User: Which surface of this Rrf2 family transcriptional regulator from Alistipes does my 69-residue minibinder cover?

Target: MLSKKTRYAILALASLAREFGNGPVPISRIAGDEHIPQRFLEGILLELKNGGVLGSVRGKAGGYYLSRDPGEVTLCDVVTRFEGTAGMLACASGRTGCSCEFSKEESLCKIRASFADIHRKMTEMLSGVTLRDLV

Starting binder: PIQFDEIAEILAPRASPETLRRFAARVRAFRRDVREQGARVPRRFRDAFDAYDRDLGSLLRTLARFRSQ

Backbone model:
């Protein structure tokens, strides 16, 4: 399930992409335009800033802005940041340190390979859409 | 698991017809891959692949609704 947080993150980024190059956008304007509870949006924007997607300006004329070109930020970048491993076996997602008791079973090894391939192809699909495509 | 049709609901009213066509083509290709891989796993493990197939079908139906505009 796509979380409410991820949905709001995509909407907020679309709003910021429309204003790319026009200076910082106040949080209250993003919240109003996209109908996002402002306190929830504050947490989302901070996470995106910490991820290197946004910058911020403090003060009464401040706000958030895209620190990267909208064409450089994909849906995959956003979805994977907030959703993590998407309902697959942890070892199939490529996470290190996975201890899978079933990895010794031949049929489960084939399952792991199939899920890893599907995960990779899913990320390829999501990487085909950028924030530029949402403006 | 990701609910793919929510992505379509966000994308469809915002993206150009060209972008929607391009994305739909990518979704259909991915759906074919899901079906192929699902056929290759033991039957007892196919539920996840079937769920993806259903979700991707829903995504395509959502995109088709907006492409008619």
């Amino acid at each position: 399930m796509l979380s409410k947080k991820t949905r709001y993150a995509i909407l907020a980024l679309a709003s910021l992409a429309r204003e790319f190059g026009n200076g910082p956008v106040p949080i209250s304007r993003i919240a109003g335009d996209e109908h996002i509870p402002q306190r929830f949006l504050e947490g989302i924007l901070l996470e995106l800033k910490n991820g290197g997607v946004l910058g911020s300006v403090r003060g009464k004329a401040g706000g958030y802005y895209l620190s990267r070109d909208p064409g450089e930020v994909t849906l995959c970048d956003v979805v994977t940041r907030f959703e993590g491993t998407a309902g697959m076996l942890a070892c199939a997602s490529g996470r290190t340190g996975c201890s899978c008791e079933f990895s010794k079973e031949e049929s489960l090894c084939k399952i792991r390979a199939s899920f890893a391939d599907i995960h990779r192809k899913m990320t390829e699909m999501l990487s085909g859409v950028t924030l530029r495509d949402l403006v | 698991p990701i609910q793919f049709d929510e992505i379509a609901e966000i994308l469809a009213p915002r993206a150009s017809p060209e972008t929607l066509r391009r994305f739909a083509a990518r979704v259909r290709a991915f759906r074919r891959d899901v079906r192929e891989q699902g056929a290759r796993v033991p039957r007892r493990f196919r539920d996840a692949f079937d769920a993806y197939d259903r979700d991707l079908g829903s995504l395509l139906r959502t995109l088709a609704r907006f492409r008619s505009q």

Advisor: Its three helices cover a largely hydrophobic stretch from target Ile111 to Leu134, edged with charged residues, along with the target's N-terminal region. All structures and binding outcomes here are computed predictions, not measurements. Each step is compared with the parent sequence, the best design up to that point.

User: What does T19V do in helix 2?

Advisor: Predicted affinity is about the same, so the parent sequence stays. Valine still touches target Asp133 but loses threonine's hydrogen bond to it, suggesting that bond contributes little.

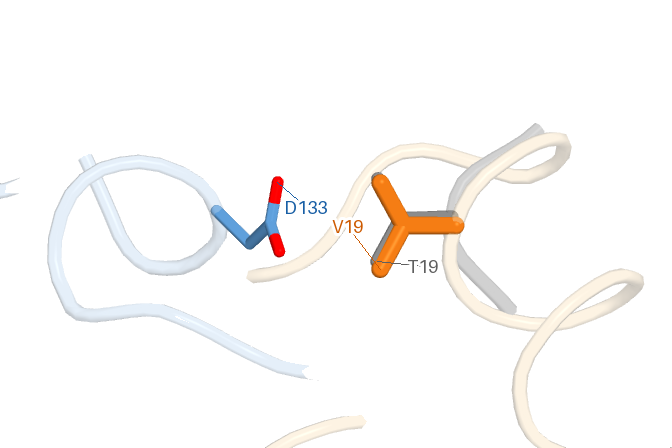
T19V beside target Asp133, with the old side chain gray, the new one orange and target residues blue. Throughout, dashed lines are the polar contacts of just the one model drawn; a bond that most other predictions lack is treated as absent in the text.

User: And F30L, in the same helix?

Advisor: It is predicted to strengthen binding and is carried forward. Leucine keeps target Ile118, Lys121 and Met122 but gives up Met125, which binder Phe23 and Arg26 now reach. The smaller hydrophobic side chain may let its neighbors settle closer.

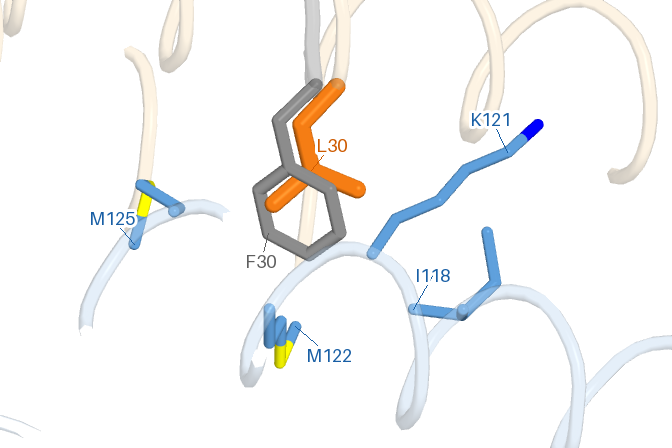
F30L with target Ile118, Lys121, Met122 and Met125.

User: How about R26P?

Advisor: This substitution is computed to be unfavorable and is dropped. Arginine lies against target Met125, whereas proline makes no lasting contact. Lacking a backbone NH, proline may also distort helix 2.

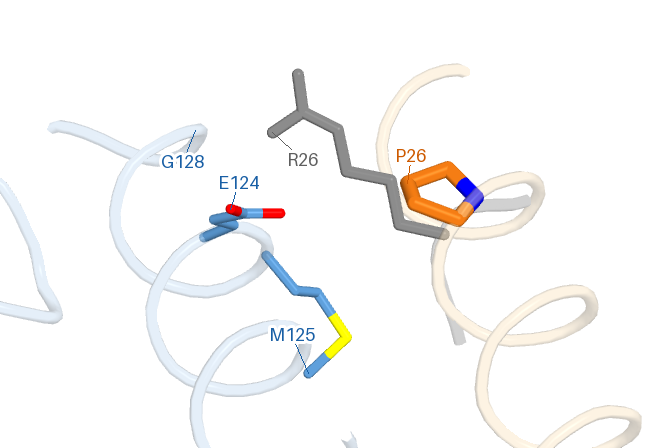
R26P near target Glu124, Met125 and Gly128.

User: What happens with Q3M/I7A/R14V/Y52F?

Advisor: Predicted affinity is far lower, and the binder cannot be placed reliably. In the parent sequence, Gln3 grazes target Met1, Ile7 meets target Leu2, Arg14 forms a salt bridge with target Glu34, and Tyr52 hydrogen-bonds to the target's Met88 backbone. Disrupting these together could explain the result, but no single substitution can be blamed.

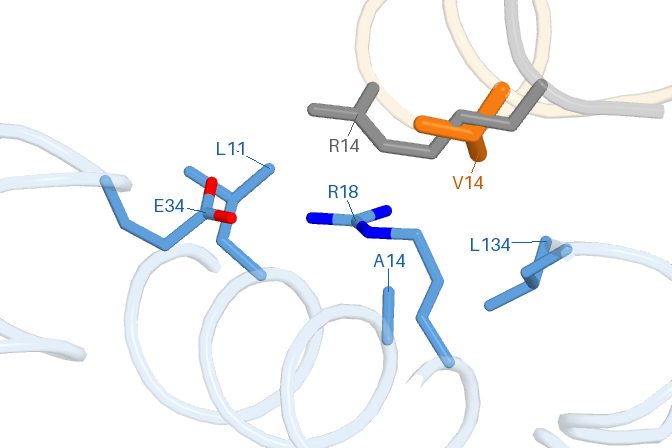
R14V among target Leu11, Ala14, Arg18, Glu34 and Leu134.

User: And I7L/Q37Y/V41A/F45H?

Advisor: This variant is predicted to bind more tightly and becomes the parent sequence. In helix 2, Tyr37 loses glutamine's hydrogen bond to target Ser114, keeps the one to Asp117, and lies across both residues and Ile118. Binder Leu7 still meets target Leu2, Ala41 lets go of target Ile111, and His45 retains target Ile111 but not Leu108. The broad tyrosine ring may help, though its effect is not isolated.

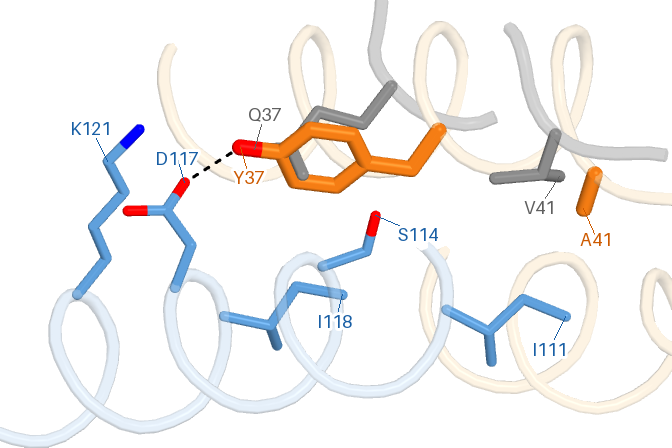
Q37Y/V41A with target Ile111, Ser114, Asp117 and Ile118.

User: What about E6R/D33A/V34A/A48I?

Advisor: The set is computed to be favorable and joins the parent sequence. Ala33 gives up a salt bridge to target Lys121 but rests against it, and removes a negative charge near target Asp117, possibly easing repulsion. Ala34 only brushes target Ile118, and Ile48 keeps the contact with target Phe115. Arg6 puts a like charge beside target Arg7, so the contacts explain this shared gain only partly.

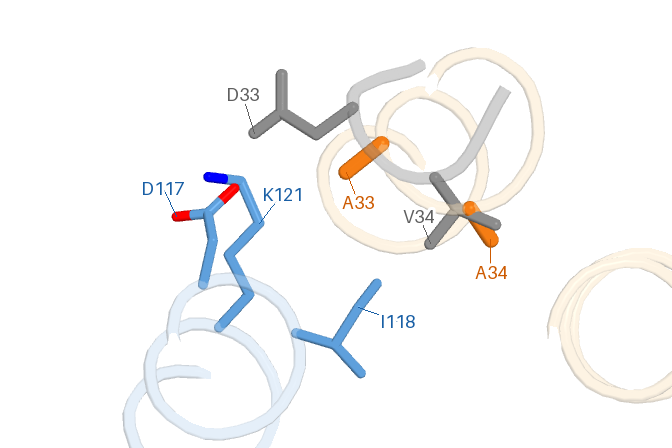
D33A/V34A beside target Asp117, Ile118 and Lys121.

User: How does I2V/L7Q/I10A/Y52L fare?

Advisor: It is expected to hurt badly, and no dependable complex emerges. Binder Ile2, Leu7 and Ile10 normally cover target Met1, Leu2, Arg7, Ile10 and Leu11, while Tyr52 meets target Ile118 and Met122. Smaller or more polar replacements probably remove too much hydrophobic contact at once.

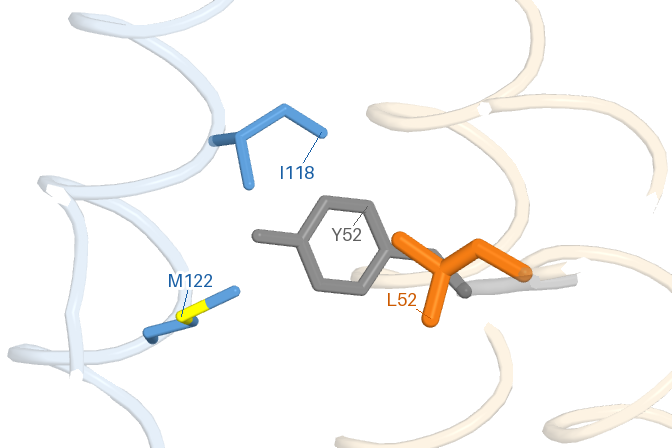
Y52L laid onto the parent sequence's pose, by target Ile118 and Met122.

User: And V27A/Y37F/R44K/Y52I?

Advisor: Predicted affinity hardly moves, and none is kept. Phe37 preserves the ring contacts without the hydrogen bond to target Asp117, so that bond looks dispensable. Ala27 mostly withdraws from target Met125, and Lys44 loses a faint contact with target Ser107. Ile52 keeps target Met122 but leaves Ile118, which binder Phe49 picks up.

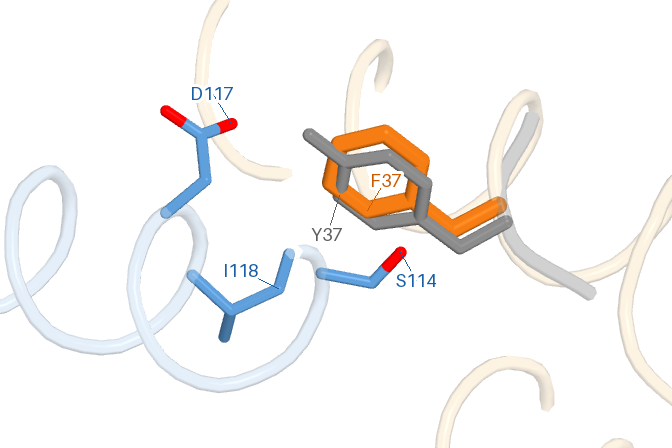
Y37F against target Ser114, Asp117 and Ile118.

User: What does F23M do in helix 2?

Advisor: It is predicted to weaken binding greatly. Methionine still reaches target Met125, but binder Leu30 loses that residue and binder Ile10 loses target Ile10. The rigid phenyl ring may brace the surrounding interface in a way a flexible chain cannot.

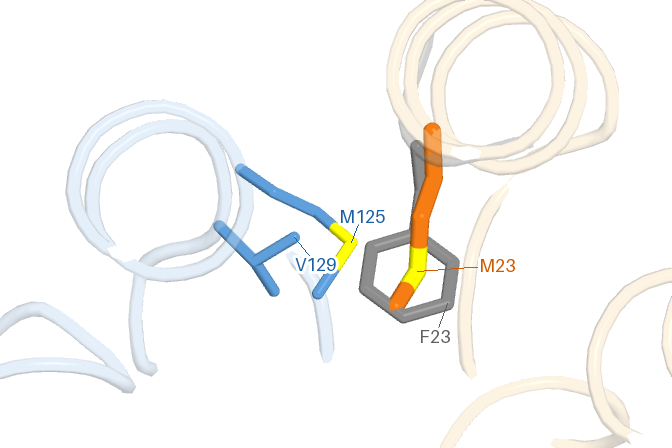
F23M near target Met125 and Val129.

User: What about V27A alone?

Advisor: It is computed to be neutral, leaving the parent sequence unchanged. Alanine only skims target Met125, while binder Phe23 gains target Val129. Valine's extra bulk seems unnecessary here.

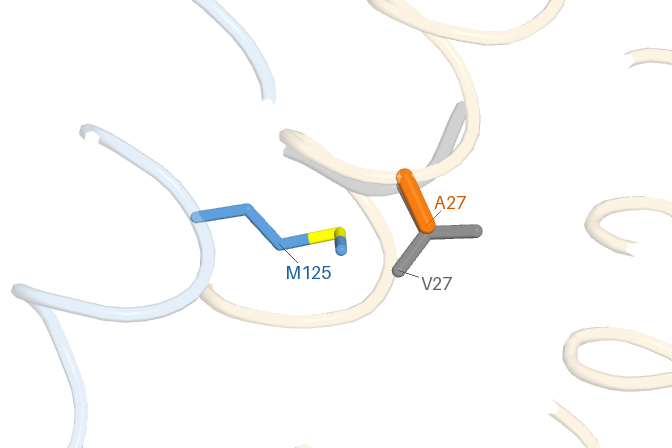
V27A beside target Met125.

User: And F4Y/L7Y/I10T/R26K?

Advisor: This variant is predicted to bind more weakly. Phe4 in helix 1 nestles against target Met122, Met125 and Leu126, but Tyr4 leaves them and merely grazes Met1, perhaps because a hydroxyl suits that nonpolar patch poorly. Tyr7 adds target Leu75 and Leu126, while Thr10 and Lys26 keep the old partners. Position 4 is a plausible but unproven cause.

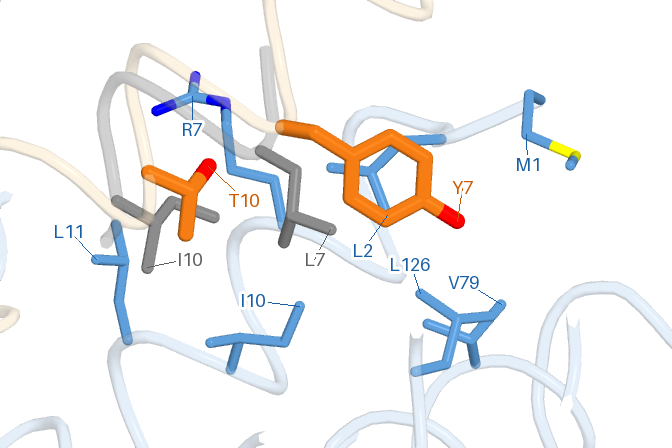
L7Y/I10T with target Leu2, Arg7, Ile10, Leu11 and Leu126.

User: How does I10F fare in helix 1?

Advisor: Predicted affinity is lower. The ring keeps target Ile10 and Leu11 but trades Arg7 for Leu134. Binder Arg14 loses its salt bridge to target Glu34, and Leu30 loses target Met125, suggesting that the added bulk displaces other side chains.

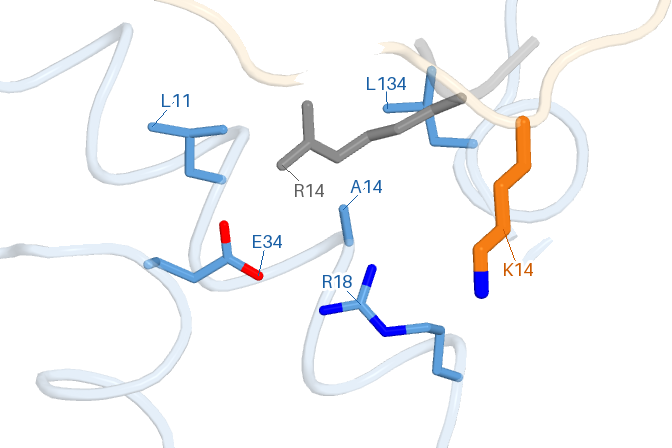
I10F among target Arg7, Ile10, Leu11 and Leu134.

User: What happens with I2V/L11K/R14K/Y37F?

Advisor: The combination is computed to be strongly unfavorable, with no trustworthy bound arrangement. Binder Leu11 lightly contacts target Leu75, Val129 and Leu134, nonpolar surroundings where lysine's charge could be costly. Lys14 might also reproduce arginine's salt bridge to target Glu34 poorly. Y37F is tolerated in an earlier combination, making it a less likely cause.

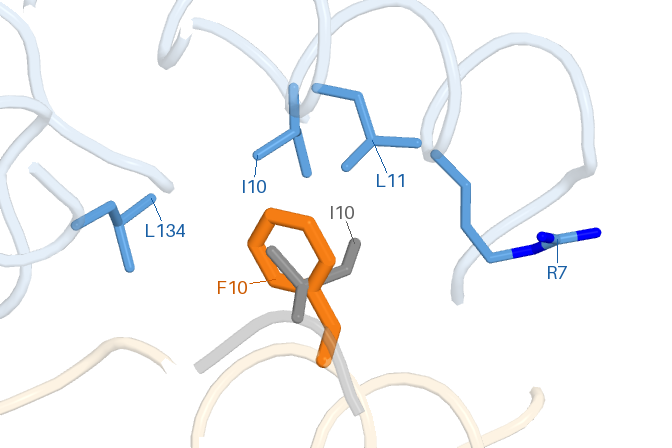
R14K laid onto the parent sequence's pose, near target Arg18, Glu34 and Leu134.

User: And F23I?

Advisor: Predicted affinity is much lower. Isoleucine contacts target Val129 instead of Met125, and binder Val27 and Leu30 lose Met125 too. New polar bonds from binder Arg22 to target Gly128 and Asp133 do not compensate. As with methionine, hydrophobicity apparently cannot replace phenylalanine's shape.

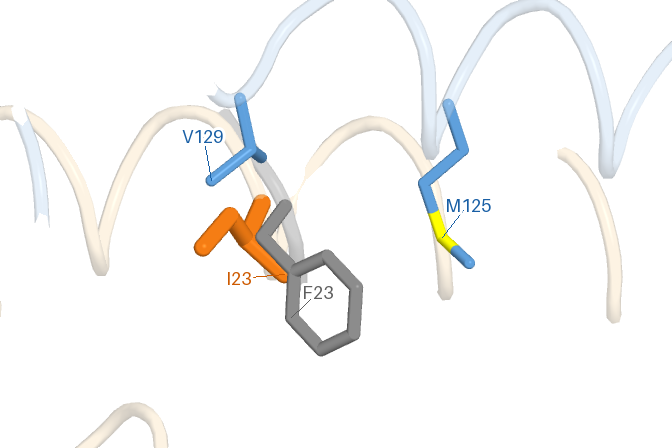
F23I near target Met125 and Val129.

User: What about I2V/R6Q/T19I/H45R?

Advisor: It is expected to make little difference, so the parent sequence stands. Val2 shifts from target Met1 to Leu2, and Gln6 replaces the like-charge pairing at target Arg7 with a hydrogen bond. Ile19 stays on target Asp133, while Arg45 moves from target Ile111 to Phe102. These positions seem permissive, though opposing effects could cancel.

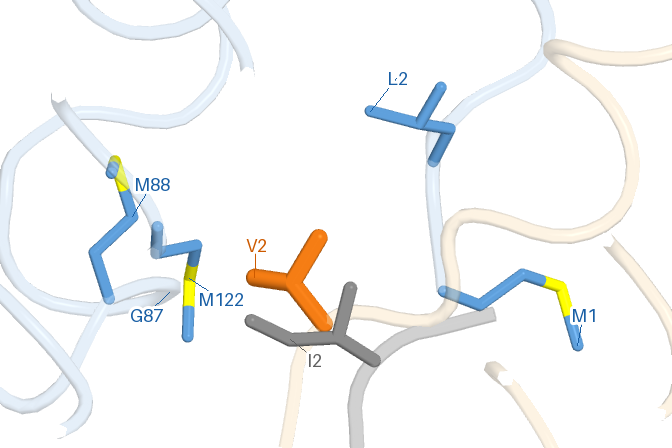
I2V with target Met1, Leu2, Met88 and Met122.

User: How does P1M/F23W/R26N/Y37H fare?

Advisor: It is predicted to bind far more weakly. Binder Met1 gains contacts with target Met1 and Met88, Trp23 spans target Met125 and Val129, Asn26 keeps Met125, and His37 hydrogen-bonds to target Ser114 and Asp117. Although binder Ile10 loses target Ile10, the contacts do not explain so large a drop. Replacing Phe23 is a suspect, given the other substitutions there.

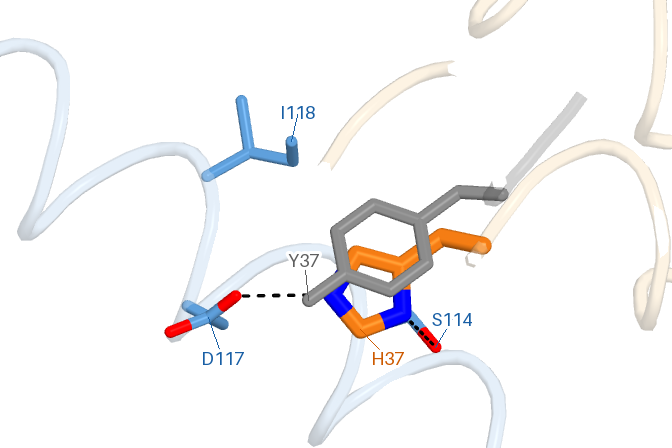
Y37H against target Ser114, Asp117 and Ile118.

User: Which design is best overall, and what does this target want?

Advisor: The best carries F30L, I7L/Q37Y/V41A/F45H and E6R/D33A/V34A/A48I. Its interface is confidently modelled, and its predicted affinity is far higher than the starting binder's.

Final binder: PIQFDRLAEILAPRASPETLRRFAARVRALRRAAREYGARAPRRHRDIFDAYDRDLGSLLRTLARFRSQ

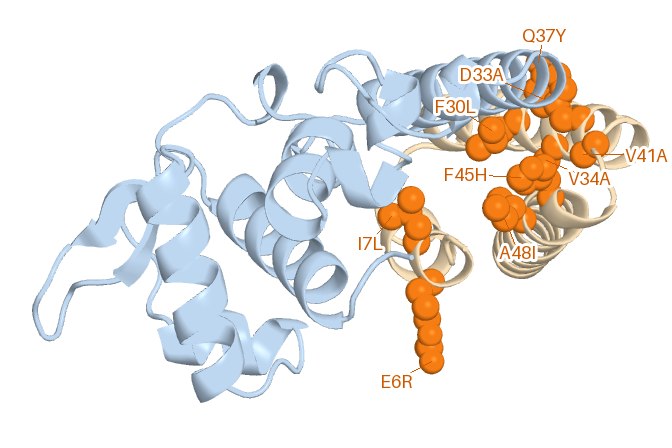
The final complex, with the target pale blue, the binder pale orange and side chains that differ from the start as orange spheres.

The predictions favor well-fitted hydrophobic side chains over target Ile118, Met122 and Met125. The clearest preferences are phenylalanine at binder position 23 and leucine over phenylalanine at 30, along with isoleucine over phenylalanine at 10, against the target's N-terminal helix.

Combined substitutions give more tentative support to binder Phe4, aliphatic residues at 7 and 11, Arg14 beside target Glu34, a small neutral residue at 33 and an aromatic ring at 37. Binder positions 19 and 27 tolerate modest changes, and the hydrogen bonds from 19 and 37 appear optional.

The predictions argue against proline within helix 2, replacing Phe23 even with another hydrophobic residue, and making the nonpolar face of helix 1 smaller or more polar.